# Designing a nanobody against TusB

The target is the sulfurtransferase complex subunit TusB from Methanomassiliicoccales.

Target sequence: MRSKLFIMLKSPHEFTGYDLVRSMGEGAPSAALLFEDAVLFAANAKKGKEIGSVVKDVYVIKDDWEARGLPLAMPGFKIVDYSEAVDLIMERFEQTITV

Starting nanobody, numbered sequentially along the chain: QVQLQESGGGLVQPGGSLRLSCIASGRTDNINVFGWFRQVPGKERTFVSGILLIIGRPYYVNSVKGRFTISRDRAKNTVYLQMNSLKPEDTAVYYCAAKQDYDTYAYWGQGTQVTVSS

Folding the sequences together gives this model.
Amino acid sequence: MRSKLFIMLKSPHEFTGYDLVRSMGEGAPSAALLFEDAVLFAANAKKGKEIGSVVKDVYVIKDDWEARGLPLAMPGFKIVDYSEAVDLIMERFEQTITV
Amino acid sequence: QVQLQESGGGLVQPGGSLRLSCIASGRTDNINVFGWFRQVPGKERTFVSGILLIIGRPYYVNSVKGRFTISRDRAKNTVYLQMNSLKPEDTAVYYCAAKQDYDTYAYWGQGTQVTVSS
């Protein structure tokens, strides 16, 4: 089974891809990598739990997270810098899917 | 399918400059990232600079910030790495890489040698 990294840019308010992420990630190691306004999933426990229920791991890009200055509501989400994010995209996961 | 073709490596003195080019051909419409990596013999390949194409934002490792500039010419499907103020520790084989949505693997160029020496 192929590991999948879902690249997310949309805010929790805009994001509508839960069923797609669930179905494409089923039976395979899957994670989400949050850029831009998608980092706000980490500041909203309800929305964070919703996305955390459809992937195994959630990564949050450090620069976008710090720029917003909000308290972390999802302590299980992993803050990563760009070097770590490139490693995830290029080396750690077999497929990347922008949702 | 994406094919990547690198050029611009060479021998340069410390403090000098080089401009690397990476031309992408084939199906380039769903690439989500371009990156430059470098590898010193006996060490793992490491990230240097990249562009996340959906937002157009450049990224750099700290050791090259202020000295290297990544840019893109959309009309030519070309990504550049302008390398200024080169140091001996920048000596490496430089690789261009790209990843597309839904592809199983990243695409890599063959590498171009950059040597910074007196």

All structures and outcomes here are computed rather than measured, so every statement about binding is a prediction from a modelled interface.

## Candidate 1: alanine in place of Asp103

With alanine in place of Asp103, in the binder's CDR3 loop, the candidate ranks about level with the starting design. The mutation removes a negative charge, but neither version has a reliable position on the target, so there are no contacts to compare. Asp103 stays.

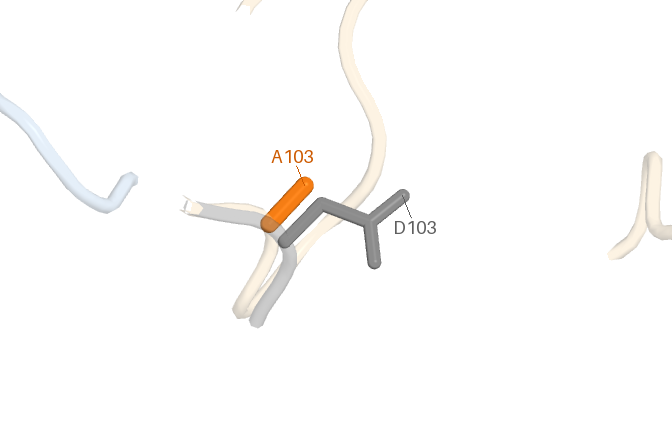
Alanine in place of Asp103, with the old side chain gray and the new one orange; target residues, blue in these close-ups, are too distant to appear. The close-ups each come from a single predicted structure, whose polar contacts are dashed; a bond that most other predictions lack is treated as absent in the text.

## Candidate 2: aspartate in place of Thr104

Aspartate in place of Thr104, the next CDR3 residue, leaves predicted binding essentially unchanged. Adding a negative charge does not settle the nanobody onto the target, and the mutation is dropped.

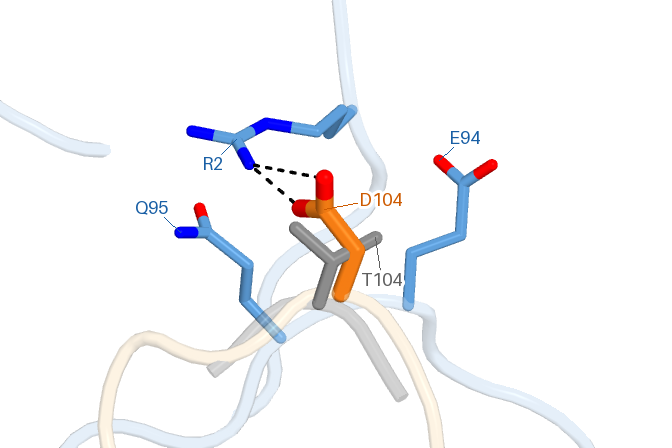
Aspartate in place of Thr104, with target Arg2, Glu94 and Gln95.

## Candidate 3: phenylalanine in place of Asp103

Phenylalanine in place of Asp103 in CDR3 ranks about the same as the start. An aromatic ring offers plenty of nonpolar surface, but the model still cannot place the binder with confidence. The starting design remains the best design so far.

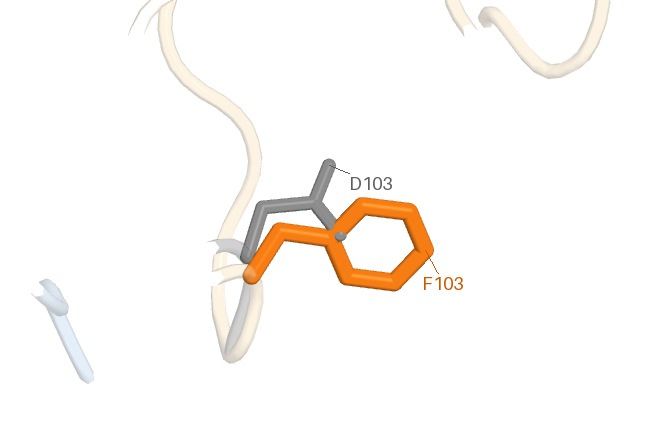
Phenylalanine in place of Asp103, with no target residue near enough to draw.

## Candidate 4: proline in place of Lys99

With proline in place of Lys99, early in CDR3, the candidate ranks lower. Both placements are uncertain, so contacts cannot explain why. Proline removes a flexible, charged side chain and constrains the backbone, and either change might matter. Lys99 is retained.

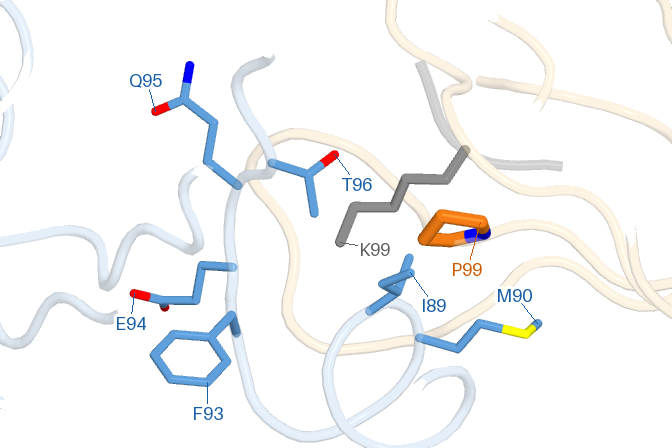
Proline in place of Lys99, with target Ile89, Met90 and Phe93 through Thr96.

## Candidate 5: leucine in place of Val33

Leucine in place of Val33, in CDR1, is predicted to improve binding. The previous design had no dependable placement, whereas Leu33 now rests against target Val86, Ile89 and Met90, a hydrophobic patch on a helix. Leucine reaches one carbon farther than valine, which plausibly lets it fit against this patch and anchor the nanobody. This candidate becomes the best design so far.

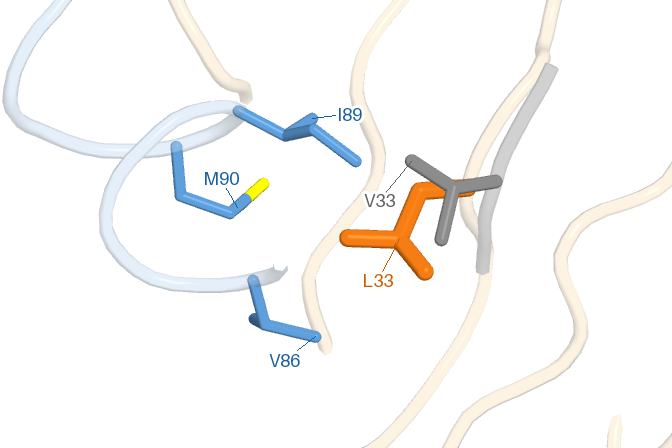
Leucine in place of Val33, with target Val86, Ile89 and Met90.

## Candidate 6: glycine in place of Tyr105

The modelled interface improves with glycine in place of Tyr105 in CDR3. The tyrosine only grazed target Glu94, and the glycine makes no consistent contact, so the informative changes lie elsewhere. Binder Lys99, Asp101 and Tyr102 gain hydrogen bonds to the backbone of target Phe93, Ile97 and Thr98, respectively. Meanwhile, binder Tyr102 loses its backbone hydrogen bond to target Gln95, and binder Ala106 leaves target Met90.

Exchanging a bulky ring for flexible glycine may let CDR3 settle along the target's final strand. Gly105 is carried forward.

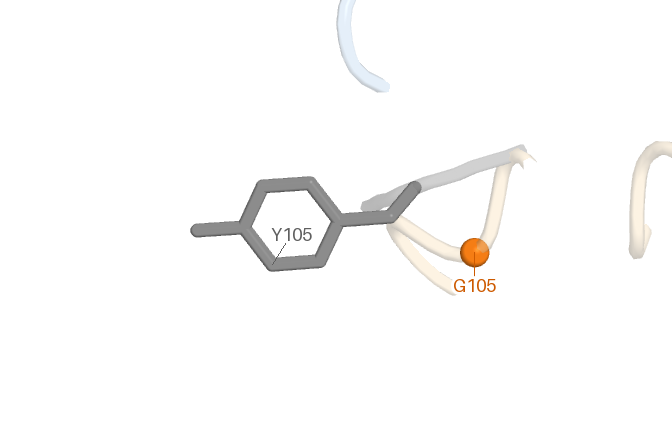
Glycine in place of Tyr105, with no target residue within drawing range.

## Candidate 7: aspartate in place of Thr104

On the design carrying Leu33 and Gly105, aspartate in place of Thr104 makes no appreciable difference to the ranking. The CDR3 threonine lay against target Arg2 and Gln95, while aspartate stays against Arg2 and forms a salt bridge with it. Elsewhere, binder Ile55 gains contact with target Glu36, and binder Arg57 loses a hydrogen bond to target Tyr82. The gains and losses may simply cancel, and Thr104 stays.

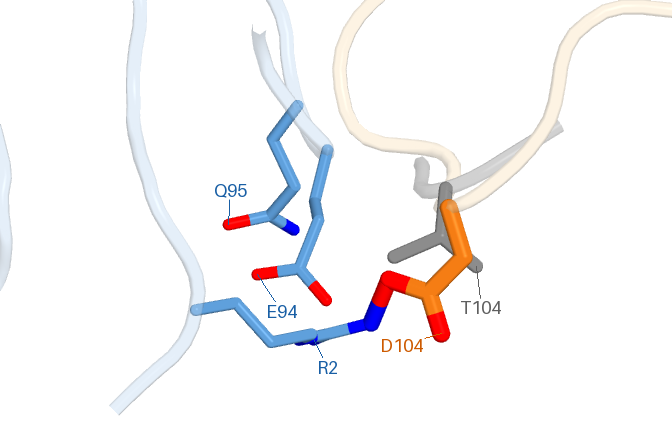
Aspartate in place of Thr104, with target Arg2, Glu94 and Gln95.

## Candidate 8: valine in place of Leu52

Valine in place of Leu52, in CDR2, is expected to give a weaker binder. Leucine packs against target Phe35, whereas the shorter valine only brushes target Ile89.

The surroundings shift too. Binder Ile55 loses target Leu9, and binder Asp101 loses its hydrogen bond to the backbone of target Ile97. In return, binder Leu33 gains packing on target Val86, and the backbones of binder Tyr102 and Gly105 bond to target Gln95 and Glu94. These gains apparently cannot make up for the losses, suggesting that position 52 needs reach. Leu52 is kept.

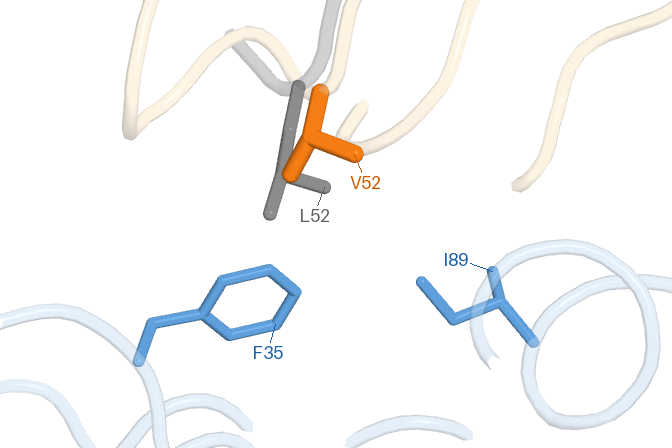
Valine in place of Leu52, with target Phe35 and Ile89.

## Candidate 9: alanine in place of Asp103

Alanine in place of Asp103, now on the design with Leu33 and Gly105, ranks higher. The CDR3 aspartate only skimmed target Glu94, Gln95 and Thr96, and alanine skims Glu94 and Gln95. Removing a negative charge near Glu94 may help, as may the smaller size.

Binder Asp101 gains packing on target Thr96, and binder Tyr102 regains its backbone bond to target Gln95, although their hydrogen bonds to the backbone of target Ile97 and Thr98 disappear. Binder Ile55 moves from target Leu9 to Glu36.

Ala103 joins the best design so far. The same mutation was neutral in candidate 1, so its value seems to depend on the rest of the interface being in place.

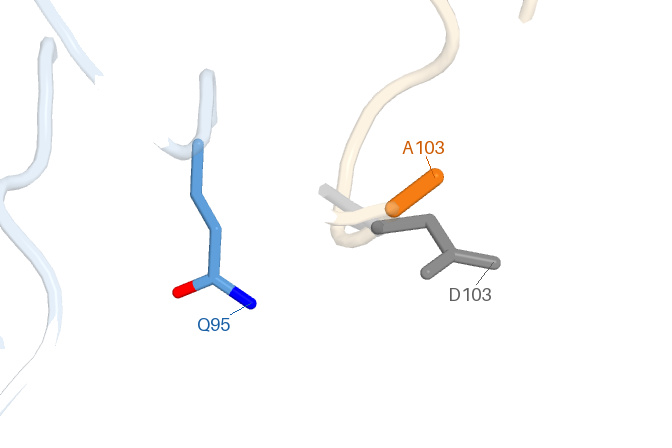
Alanine in place of Asp103, with target Gln95.

## Candidate 10: leucine in place of Ala103

With leucine in place of Ala103 in CDR3, the candidate is less likely to bind, by the model. Both side chains make only glancing contact with target Glu94 and Gln95, so the contacts do not explain the drop. Leucine may add greasy bulk where there is nothing to bury it against. Ala103 remains.

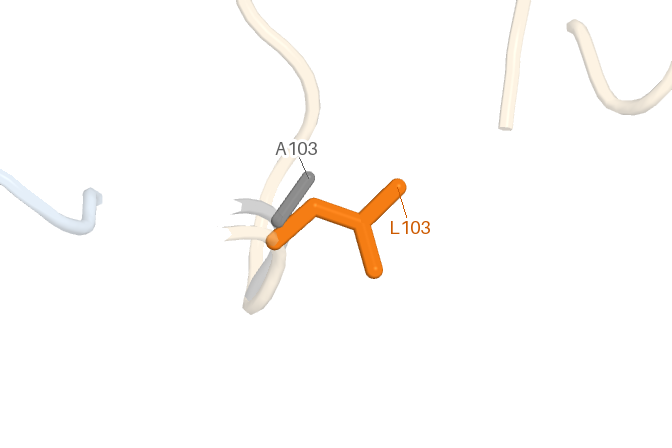
Leucine in place of Ala103, with no target residue close enough to show.

## Candidate 11: tyrosine in place of Asp101

The modelled interface deteriorates sharply with tyrosine in place of Asp101 in CDR3. The aspartate hydrogen-bonds to target Thr96 and Thr98, including the backbone of Thr98, and packs against Thr96 and Ile97. Tyrosine manages only a backbone-to-backbone bond with Thr96. Binder Tyr102 loses its own backbone pairing with that threonine, while binder framework residue Phe47 gains contact with target Ser83.

A compact carboxylate can accept hydrogen bonds from neighboring hydroxyls and backbone amides, an arrangement that a large ring probably cannot reproduce. Asp101 is retained.

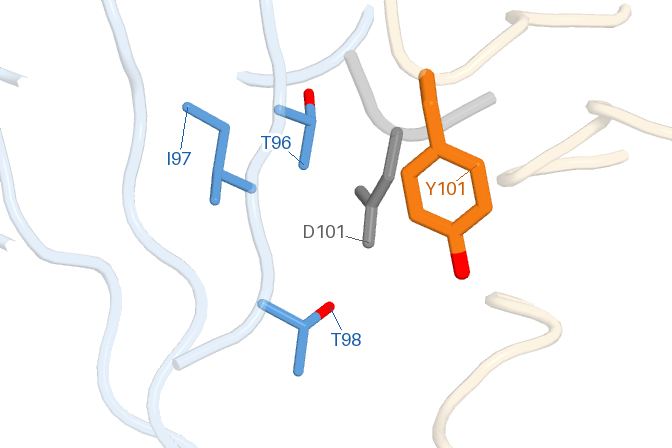
Tyrosine in place of Asp101, with target Thr96, Ile97 and Thr98.

## Candidate 12: phenylalanine in place of Ile54

Phenylalanine in place of Ile54, in CDR2, leaves the ranking about where it was. Isoleucine packs against target Leu9, which the ring touches only lightly. The extra size seems to buy no better fit, and Ile54 stays.

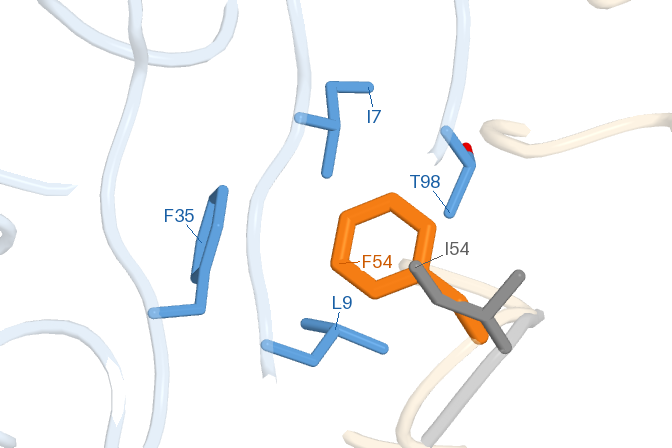
Phenylalanine in place of Ile54, with target Ile7, Leu9, Phe35 and Thr98.

## Candidate 13: phenylalanine in place of Leu52

With phenylalanine in place of Leu52 in CDR2, the candidate is expected to be a stronger binder. Leucine reached only target Phe35. The ring keeps that contact and extends to target Tyr82, Val86 and Ile89, spanning the surface between a strand and the helix. Binder Asn32 also gains packing on target Ile7, while binder Lys99 loses it on target Met90.

Valine, leucine and phenylalanine rank in order of increasing size here, which suggests a hydrophobic hollow that the smaller residues underfill. Phe52 is carried forward.

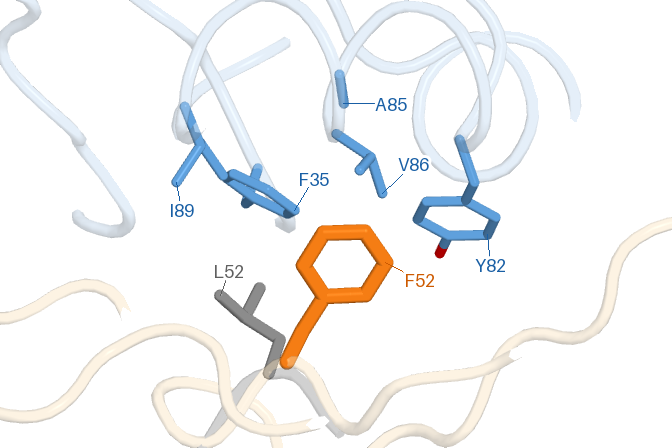
Phenylalanine in place of Leu52, with target Phe35, Tyr82, Ala85, Val86 and Ile89.

## Candidate 14: tyrosine in place of Ile54

Tyrosine in place of Ile54 in CDR2 has little effect on predicted binding. In the Phe52 design, isoleucine packs against target Ile7, Leu9 and Phe35. Tyrosine trades these for target Thr98, and binder Tyr59 gains a hydrogen bond to the backbone of target Ser83. With both aromatic replacements neutral, position 54 appears fairly tolerant. Ile54 is kept.

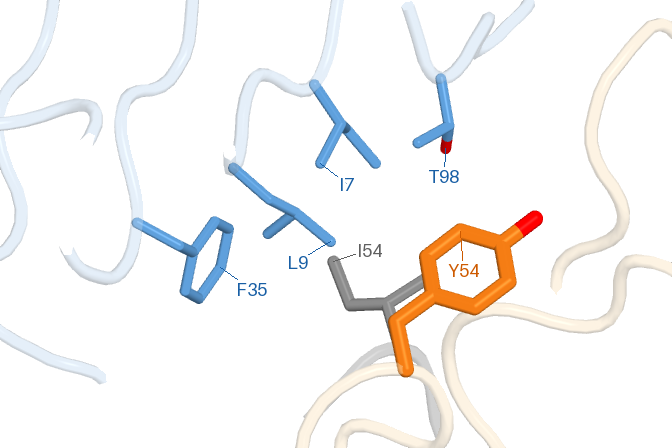
Tyrosine in place of Ile54, with target Ile7, Leu9, Phe35 and Thr98.

## Candidate 15: aspartate in place of Thr104

Aspartate in place of Thr104, with Ala103 and Phe52 now present, ranks level with the best design so far. The CDR3 threonine already touches and hydrogen-bonds to target Arg2. Aspartate turns this into a salt bridge and adds a hydrogen bond to target Gln95. A charged group pays a price for shedding water, which may offset these interactions. Thr104 remains.

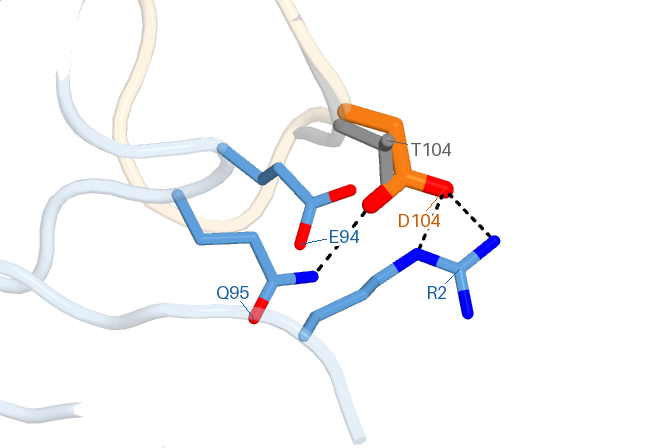
Aspartate in place of Thr104, with target Arg2, Glu94 and Gln95.

## Candidate 16: histidine in place of Asn32

Histidine in place of Asn32, in CDR1, is predicted to impair binding. Asparagine packs against target Ile7 and hydrogen-bonds to target Thr96. Histidine keeps the bond but leans on Thr96 instead of Ile7, and binder Asp101 loses both its hydrogen bond and its packing with that threonine. The larger ring probably crowds out a useful neighbor, so a mutation can preserve its own hydrogen bond and still be costly. Asn32 stays.

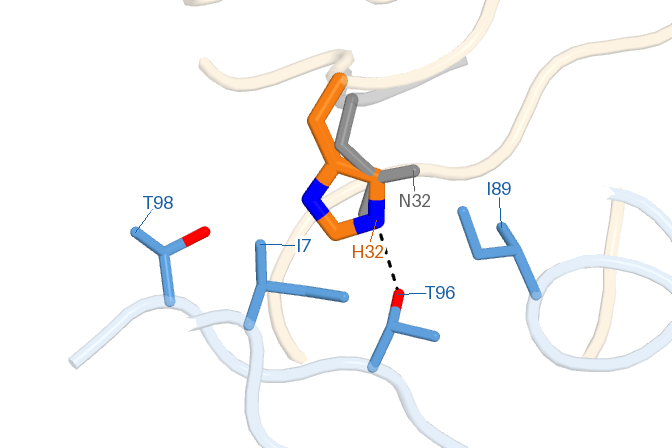
Histidine in place of Asn32, with target Ile7, Ile89, Thr96 and Thr98.

## Candidate 17: tryptophan in place of Ala98

With tryptophan in place of Ala98, at the base of CDR3, the candidate ranks far lower. Either residue makes only marginal contact with target Met90, so the contacts leave the fall unexplained. One possibility is that the nanobody has no room for so large a ring without distorting its loop. Ala98 is retained.

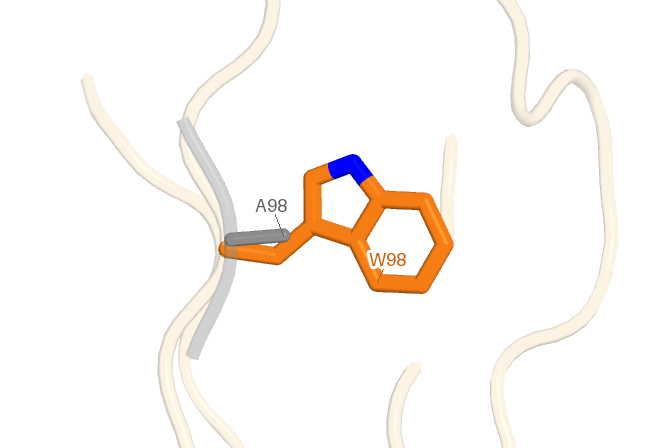
Tryptophan in place of Ala98, with no target residue near enough to appear.

## Candidate 18: glycine in place of Asp29

Glycine in place of Asp29, in CDR1, leaves the modelled interface about as good as before. Neither residue makes lasting contact with the target, which is consistent with the lack of effect. The mutation is not kept.

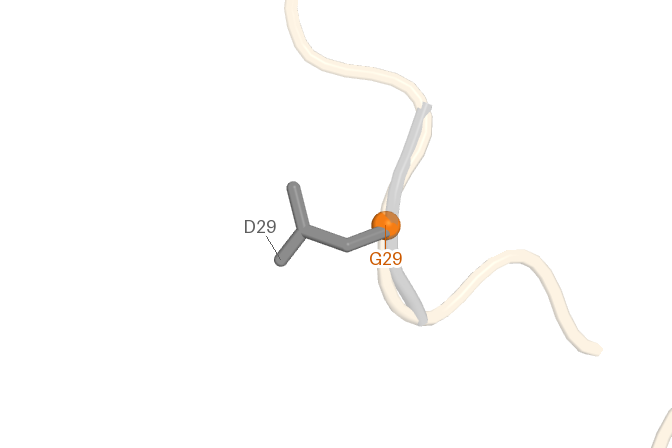
Glycine in place of Asp29, with no target residue close enough to draw.

## The final design

The overall best is candidate 13, which carries Leu33, Phe52, Ala103 and Gly105. It ranks far higher than the start, and its predicted interface is confident.

Final sequence: QVQLQESGGGLVQPGGSLRLSCIASGRTDNINLFGWFRQVPGKERTFVSGIFLIIGRPYYVNSVKGRFTISRDRAKNTVYLQMNSLKPEDTAVYYCAAKQDYATGAYWGQGTQVTVSS

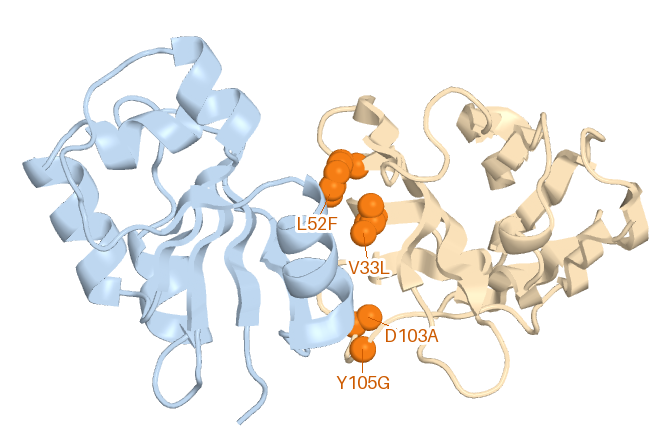
The whole final complex, with the target pale blue, the binder pale orange and the side chains that differ from the start as orange spheres.

## What this target wants from a binder

The predictions favor hydrophobic coverage of the target's helix at Tyr82, Val86, Ile89 and Met90, together with nearby Phe35. On the binder, that means leucine at 33 and a large aromatic at 52. Binder Phe37, Phe47, Tyr59, Ala106 and Trp108 complete this packing, while Ile54 and Ile55 cover the area around target Phe35. Binder Arg57 forms salt bridges with target Glu36 and Asp64. Of these supporting positions, only 54 was varied.

Along the target's Phe93 to Thr98 stretch, the predictions favor well-placed hydrogen bonds. Compact, polar Asn32 and Asp101 on the binder share target Thr96, and binder Lys99 bonds to the backbone of target Ile89, Phe93 and Glu94. Binder Tyr102 and Gly105 pair with the target backbone to backbone, and small residues at binder positions 103 and 105 seem to help the loop settle.

The changes to avoid in the binder, by the model, are bulky rings at 98 and 101 above all, then histidine at 32, a shorter side chain at 52, proline at 99, and leucine or the original aspartate at 103. Aromatics at 54, glycine at 29 and a salt bridge from 104 to target Arg2 are tolerated but bring no predicted gain.